Client: The target is a polymerase nucleotidyl transferase domain-containing protein from Candidatus Gottesmanbacteria.

Target sequence: MRDIQEEAKLLAAKIVNYCRPQKIILFGSVARNEKDNDSDIDFLIVKESEKKRPFRIKEVFEALRGVERNYPLDVIVYTPSELEKRLFLGDYFIKRILTEGKVIYGQE

Starting nanobody, numbered sequentially like the target: DVQLVESGGGLVQPGGSLRLSCAASESSISNYILAWYRQGPGEQRELVAVINDEGETKYADSVKGRFTISRDNAKNMVYLLMSNLRPEDTAVYYCNRLYLGPWGQGTQVTVSS

Backbone model:
Amino acid sequence: MRDIQEEAKLLAAKIVNYCRPQKIILFGSVARNEKDNDSDIDFLIVKESEKKRPFRIKEVFEALRGVERNYPLDVIVYTPSELEKRLFLGDYFIKRILTEGKVIYGQE
Amino acid sequence: DVQLVESGGGLVQPGGSLRLSCAASESSISNYILAWYRQGPGEQRELVAVINDEGETKYADSVKGRFTISRDNAKNMVYLLMSNLRPEDTAVYYCNRLYLGPWGQGTQVTVSS
Repeated sequence: MRDIQEEAKLLAAKIVNYCRPQKIILFGSVARNEKDNDSDIDFLIVKESEKKRPFRIKEVFEALRGVERNYPLDVIVYTPSELEKRLFLGDYFIKRILTEGKVIYGQE
Repeated sequence: DVQLVESGGGLVQPGGSLRLSCAASESSISNYILAWYRQGPGEQRELVAVINDEGETKYADSVKGRFTISRDNAKNMVYLLMSNLRPEDTAVYYCNRLYLGPWGQGTQVTVSS
């Protein structure tokens, strides 16, 4: 049975292959190495899209159809422009993701 | 993908002024939020100034009133006008999209007596 770090890398690779995002950032307790039994995999996915966010999230889970998952997965999907606007407005949550998270796909 | 190249750094005396340039290519910057960052010796890279697509600006407290970020979308350029420079402003300065793009080589600014 793969651990949560190995699962995060596997899921990111599937997402990349299907969705072709610009960046995936792992954040939350897994990124801080605070492993416990109830840890979720948390991804911030940066991807150009004309779709509304619920449909972007659906696309991510379509990339994972049929993939066995041992850990819950939560995703946030922003376009580059949306992310920049949140950061410009001082969104503390997004700032924390970018400072404490691990870039697992794309350039840091 | 936009490519950003920094220039205009150099050696300057305390109290002096310098203008940094950031030339964009491969795509227009018109809809981007752009920023200047700096990294001093042995320090973490820090955000210095940011300008959004509507021309609104924000600055780090350490540079407020001394630095001015600006953009010229027609020329695909971003600038940082630095005035009243201090030795602690010595750093490599980088231009980037707000936390989203690869880092360039930067341009060295040295403020020395």

Consultant: All structures and binding outcomes here are computational estimates, and none has been measured.

Client: The first step is L98H, in the nanobody's CDR3. What happens?

Consultant: It is predicted to bind much more weakly. Leucine rests against the target's E84, L87 and F88, while the histidine variant has no reliable pose. A small polar ring may suit this largely hydrophobic patch poorly. The starting design remains our reference, the best so far.

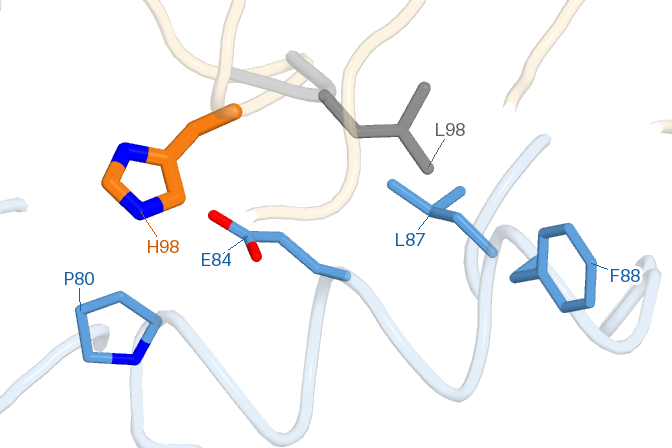
L98H beside target P80, E84, L87 and F88, with the old side chain gray, the new one orange and target residues blue. Here and below, any dashes link polar atoms that lie close in one sampled model; some don't hold up in repeat predictions, and the text doesn't count them.

Client: What about K58Y in CDR2?

Consultant: Predicted binding is far weaker, so lysine stays. It lies against target F88 and hydrogen-bonds to that residue's backbone. The variant cannot be placed with confidence, and I suspect a rigid ring cannot do both jobs as a flexible, amine-tipped chain does.

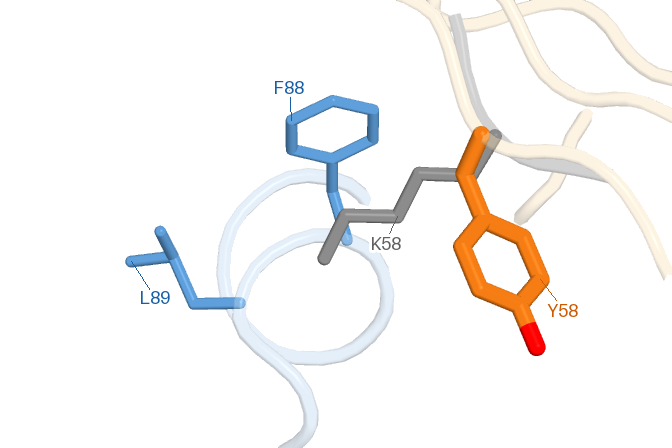
K58Y with target F88 and L89.

Client: And I33E in CDR1?

Consultant: This is expected to bind much more weakly, with no dependable pose, and is dropped. Isoleucine packs against target E84, K85 and F88, and its backbone hydrogen-bonds to E84. Glutamate would probably put a negative charge beside both E84 and an aromatic ring.

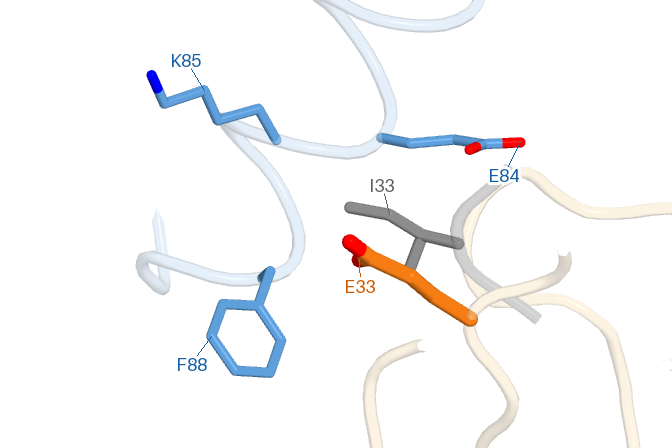
I33E with target E84, K85 and F88.

Client: How does E56L in CDR2 fare?

Consultant: Predicted binding is about the same, and the reference stands. Glutamate and leucine both lean on target F88, which suggests that this contact needs no charge and gains little from extra hydrophobicity.

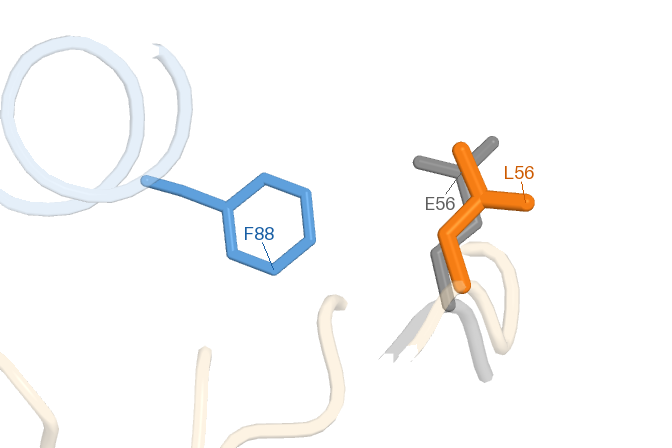
E56L with target F88.

Client: Suppose I33M and L98I come together?

Consultant: The pair is predicted to bind more weakly and is set aside. Both original residues press on target E84 and F88, and the variant's pose is uncertain. The new side chains are still hydrophobic, so shape may be the trouble, but neither can be blamed alone.

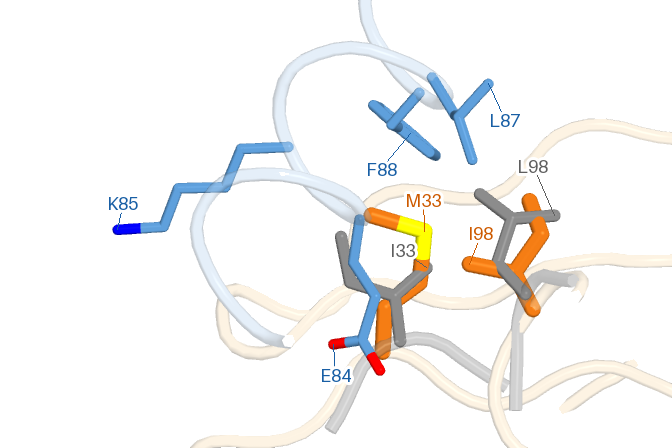
I33M and L98I with target E84, K85, L87 and F88.

Client: What does Y99G in CDR3 do?

Consultant: It leaves predicted binding roughly level, so tyrosine stays. The backbone hydrogen bond to target K23 gives way to faint contact with the target's L83, L87 and its own L98. In this design, neither the ring nor that bond seems essential.

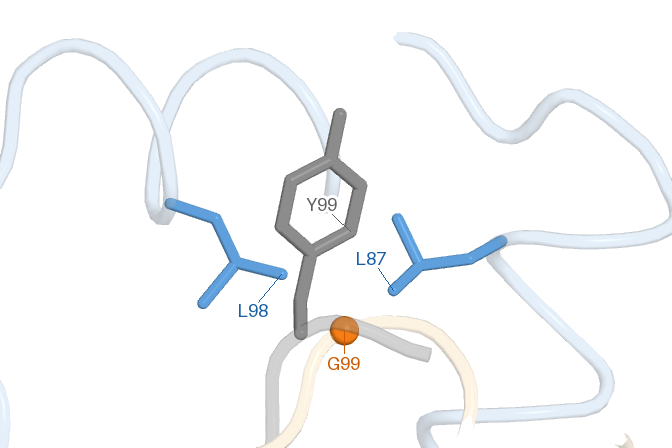
Y99G with the target's L87 and L98.

Client: And P102D, further along CDR3?

Consultant: The variant is expected to bind about as well, and the reference is unchanged. Proline sits against target Q107, whereas aspartate finds no lasting partner. That contact apparently contributes little.

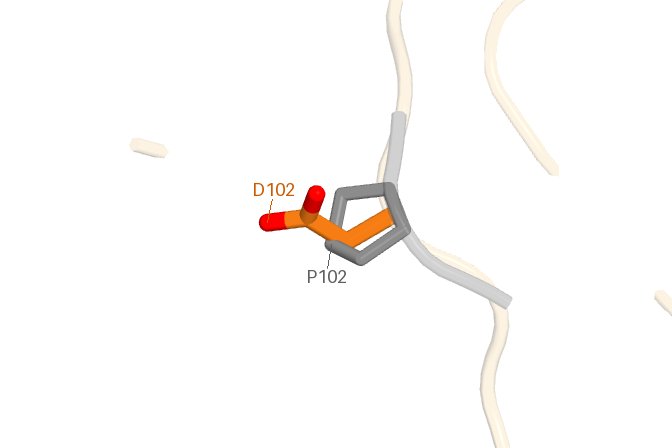
P102D with the old binder laid onto the new pose and no target residue close enough to draw.

Client: What comes of I33V with L100G?

Consultant: Together they are predicted to bind more tightly, and both enter the reference. Valine keeps isoleucine's backbone hydrogen bond to target E84 and its packing on E84, K85 and F88. In CDR3, position 100 only grazes target K23 before and after. These contacts don't explain the gain. A smaller side chain or a more flexible loop might help, but neither mutation is tested alone.

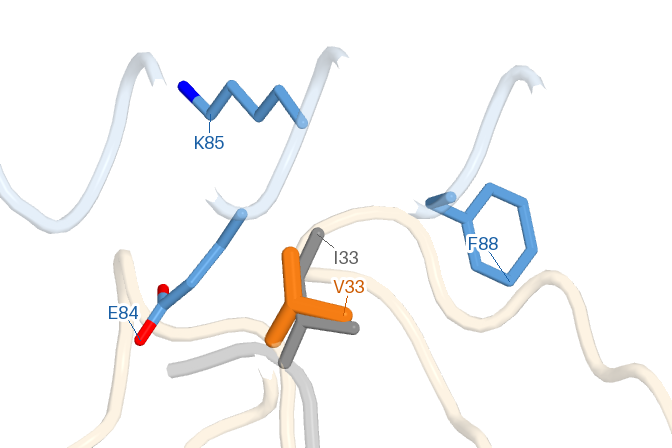
I33V with target E84, K85 and F88.

Client: From that reference, what about N52L in CDR2?

Consultant: Binding is modelled as far weaker, so asparagine remains. It packs against target F88, and with leucine no trustworthy pose emerges. Although leucine might seem a natural partner for a phenyl ring, this spot may need asparagine's compact shape.

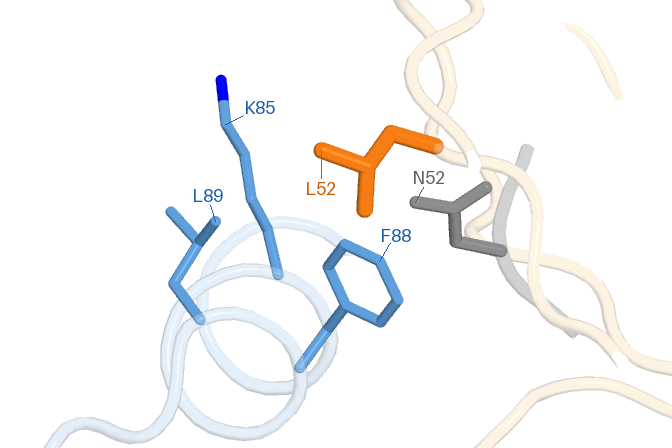
N52L with target K85, F88 and L89.

Client: How about Y32N in CDR1 with D53I in CDR2?

Consultant: This pair is predicted to bind much more weakly, lacks a clear pose and is discarded. Tyrosine only brushes target S81 and E84, but the nanobody's D53 forms a salt bridge with target K85, which isoleucine cannot make. That is a plausible cause, though the mutations are not separated.

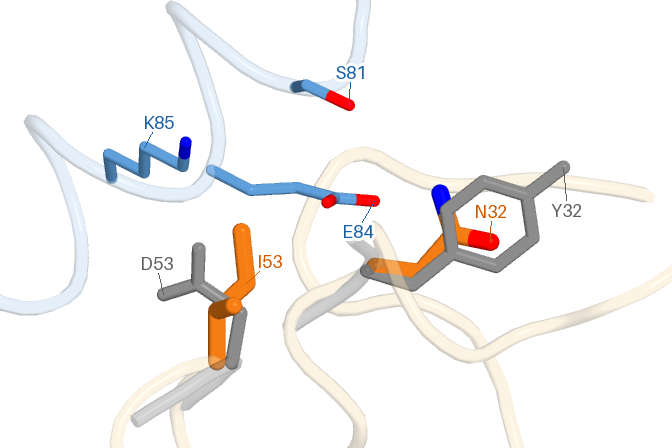
Y32N and D53I, laid onto the earlier design's pose, with target S81, E84 and K85.

Client: What happens with R97K in CDR3?

Consultant: The prediction is for far weaker binding, and arginine stays. It packs on target E84, forms a salt bridge with it and hydrogen-bonds to S81. Lysine keeps the charge but yields no settled pose, so arginine's reach and its broad group of hydrogen-bond donors probably matter.

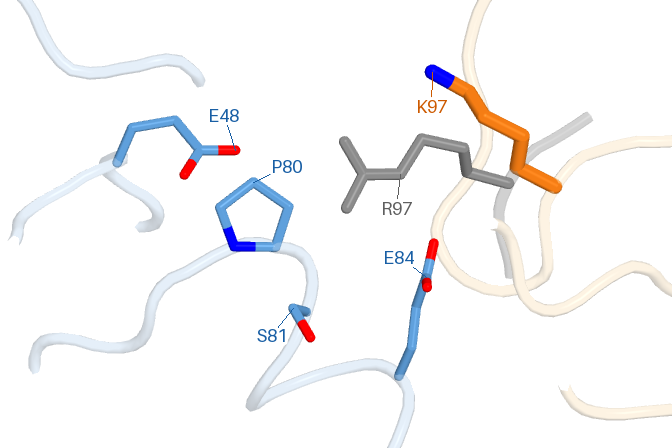
R97K with target E48, P80, S81 and E84.

Client: And V50L in CDR2 with Y99E?

Consultant: They are expected to bind much more weakly, with an uncertain pose, and neither is kept. Valine touches target F88. In this reference, the nanobody's Y99 lies across target V46, P80, L83 and E84, besides its backbone bond to K23. Glycine was tolerated there earlier, so an unwelcome charge or crowding by leucine seems likelier than simple loss of the ring.

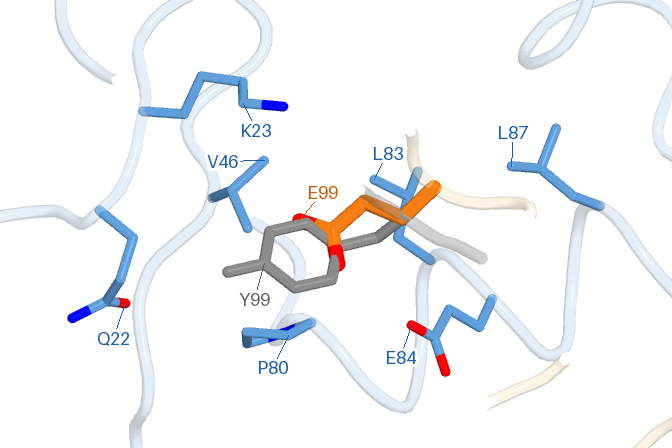
Y99E with target Q22, K23, V46, P80, L83, E84 and L87.

Client: What about Y32F with N52Q?

Consultant: Predicted binding is far weaker, and the reference holds. Phenylalanine skims target S81 and E84 as tyrosine does, and glutamine still meets F88. Elsewhere, the nanobody's N31 gains a backbone hydrogen bond to target S81, while its Y99 loses the one to K23. That trade hardly explains so large a drop. Glutamine may fit position 52 poorly, but its effect is not isolated.

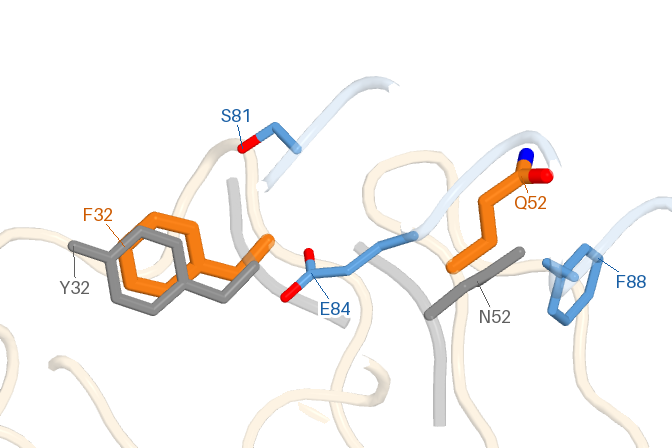
N52Q and Y32F with target S81, E84 and F88.

Client: How does G101W in CDR3 do?

Consultant: It is predicted to bind more weakly, so glycine stays. Its slight contact with target Q107 goes, and tryptophan finds no stable replacement. The nanobody's N31 gains a hydrogen bond to target K85, but its Y99 loses the backbone bond to K23. The bulky ring may disturb the loop.

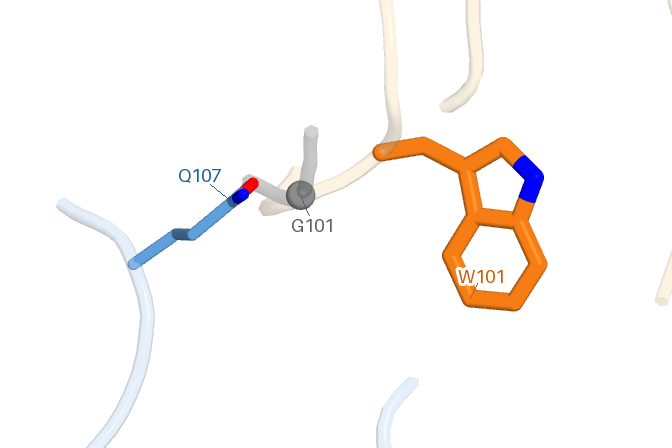
G101W with target Q107.

Client: And Y32M?

Consultant: Tighter binding is predicted, and this becomes the reference. Methionine only grazes target E84, where tyrosine also brushes S81, but the nanobody's N31 gains a backbone hydrogen bond to S81. A flexible side chain may let CDR1 settle better. That bond also appears in the Y32F and N52Q variant, so it is no guarantee by itself.

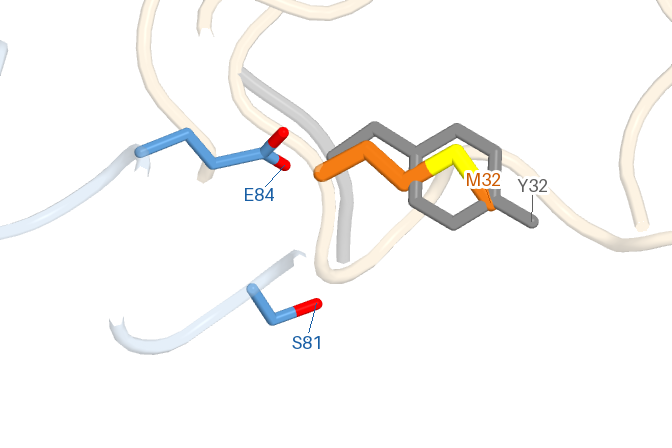
Y32M with target S81 and E84.

Client: What does L98Y do?

Consultant: It is expected to bind more tightly and is carried forward. Tyrosine gives up leucine's packing on target E84 but keeps L87 and F88, and the nanobody's N31 gains a hydrogen bond to target K85. Its larger ring may cover the hydrophobic patch in a way histidine cannot, though histidine was tried in an earlier design.

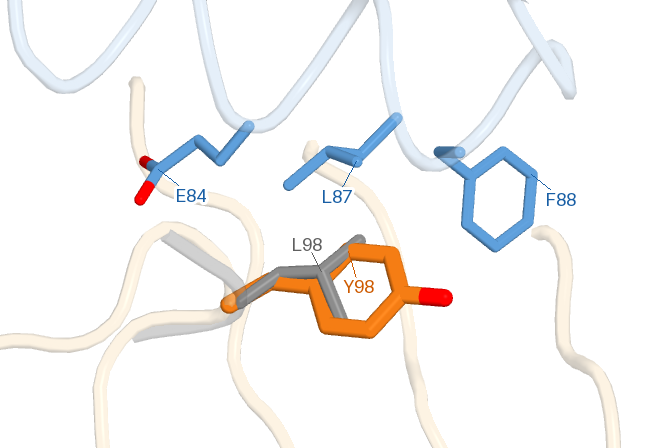
L98Y with target E84, L87 and F88.

Client: And N31Q in CDR1 with T57Q in CDR2?

Consultant: Predicted binding hardly changes, so the reference stays. Glutamine at 31 retains the backbone hydrogen bond to target S81 and the bond to K85, losing only the side-chain bond to S81. Position 57 makes glancing contact with target F88 either way.

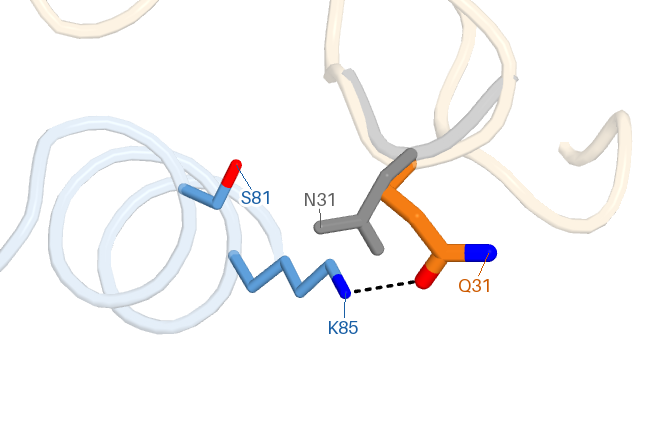
N31Q with target S81 and K85.

Client: Which design is best overall?

Consultant: The one carrying Y32M, I33V, L98Y and L100G. It has a confidently modelled interface and is predicted to bind much more tightly than the start.

Its sequence is: DVQLVESGGGLVQPGGSLRLSCAASESSISNMVLAWYRQGPGEQRELVAVINDEGETKYADSVKGRFTISRDNAKNMVYLLMSNLRPEDTAVYYCNRYYGGPWGQGTQVTVSS

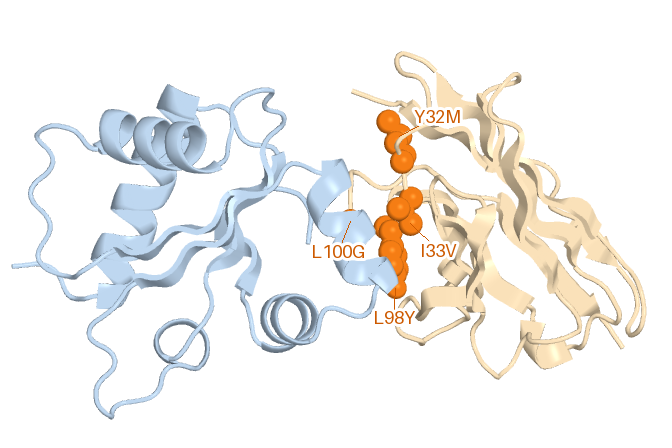
The final complex, with the target pale blue, the binder pale orange and side chains that differ from the start as orange spheres.

Client: So what does this target want from a binder?

Consultant: The predictions favor a close fit around the target's helical stretch from P80 to F88. Target F88 is surrounded by the nanobody's V33, V50, N52, E56, K58 and Y98. The preferred side chains are compact and hydrophobic at 33, asparagine at 52, lysine at 58 to reach the target backbone, and tyrosine at 98 to cover target L87 too.

They also favor polar partners alongside. The nanobody's R97 pairs with target E48 and E84, its D53 with K85, and an amide at 31 bonds to S81 and K85. Methionine suits 32. In CDR3, Y99 covers target V46, P80 and L83, and G100 bonds through its backbone to target K23, as framework W103 does to target Q107. Positions 56 and 102 appear more forgiving.

On these predictions, avoid glutamate at 33, leucine at 52, tyrosine at 58, lysine at 97, histidine at 98 and tryptophan at 101. Around target E84 and F88, matching charge or hydrophobicity seems insufficient without the matching shape.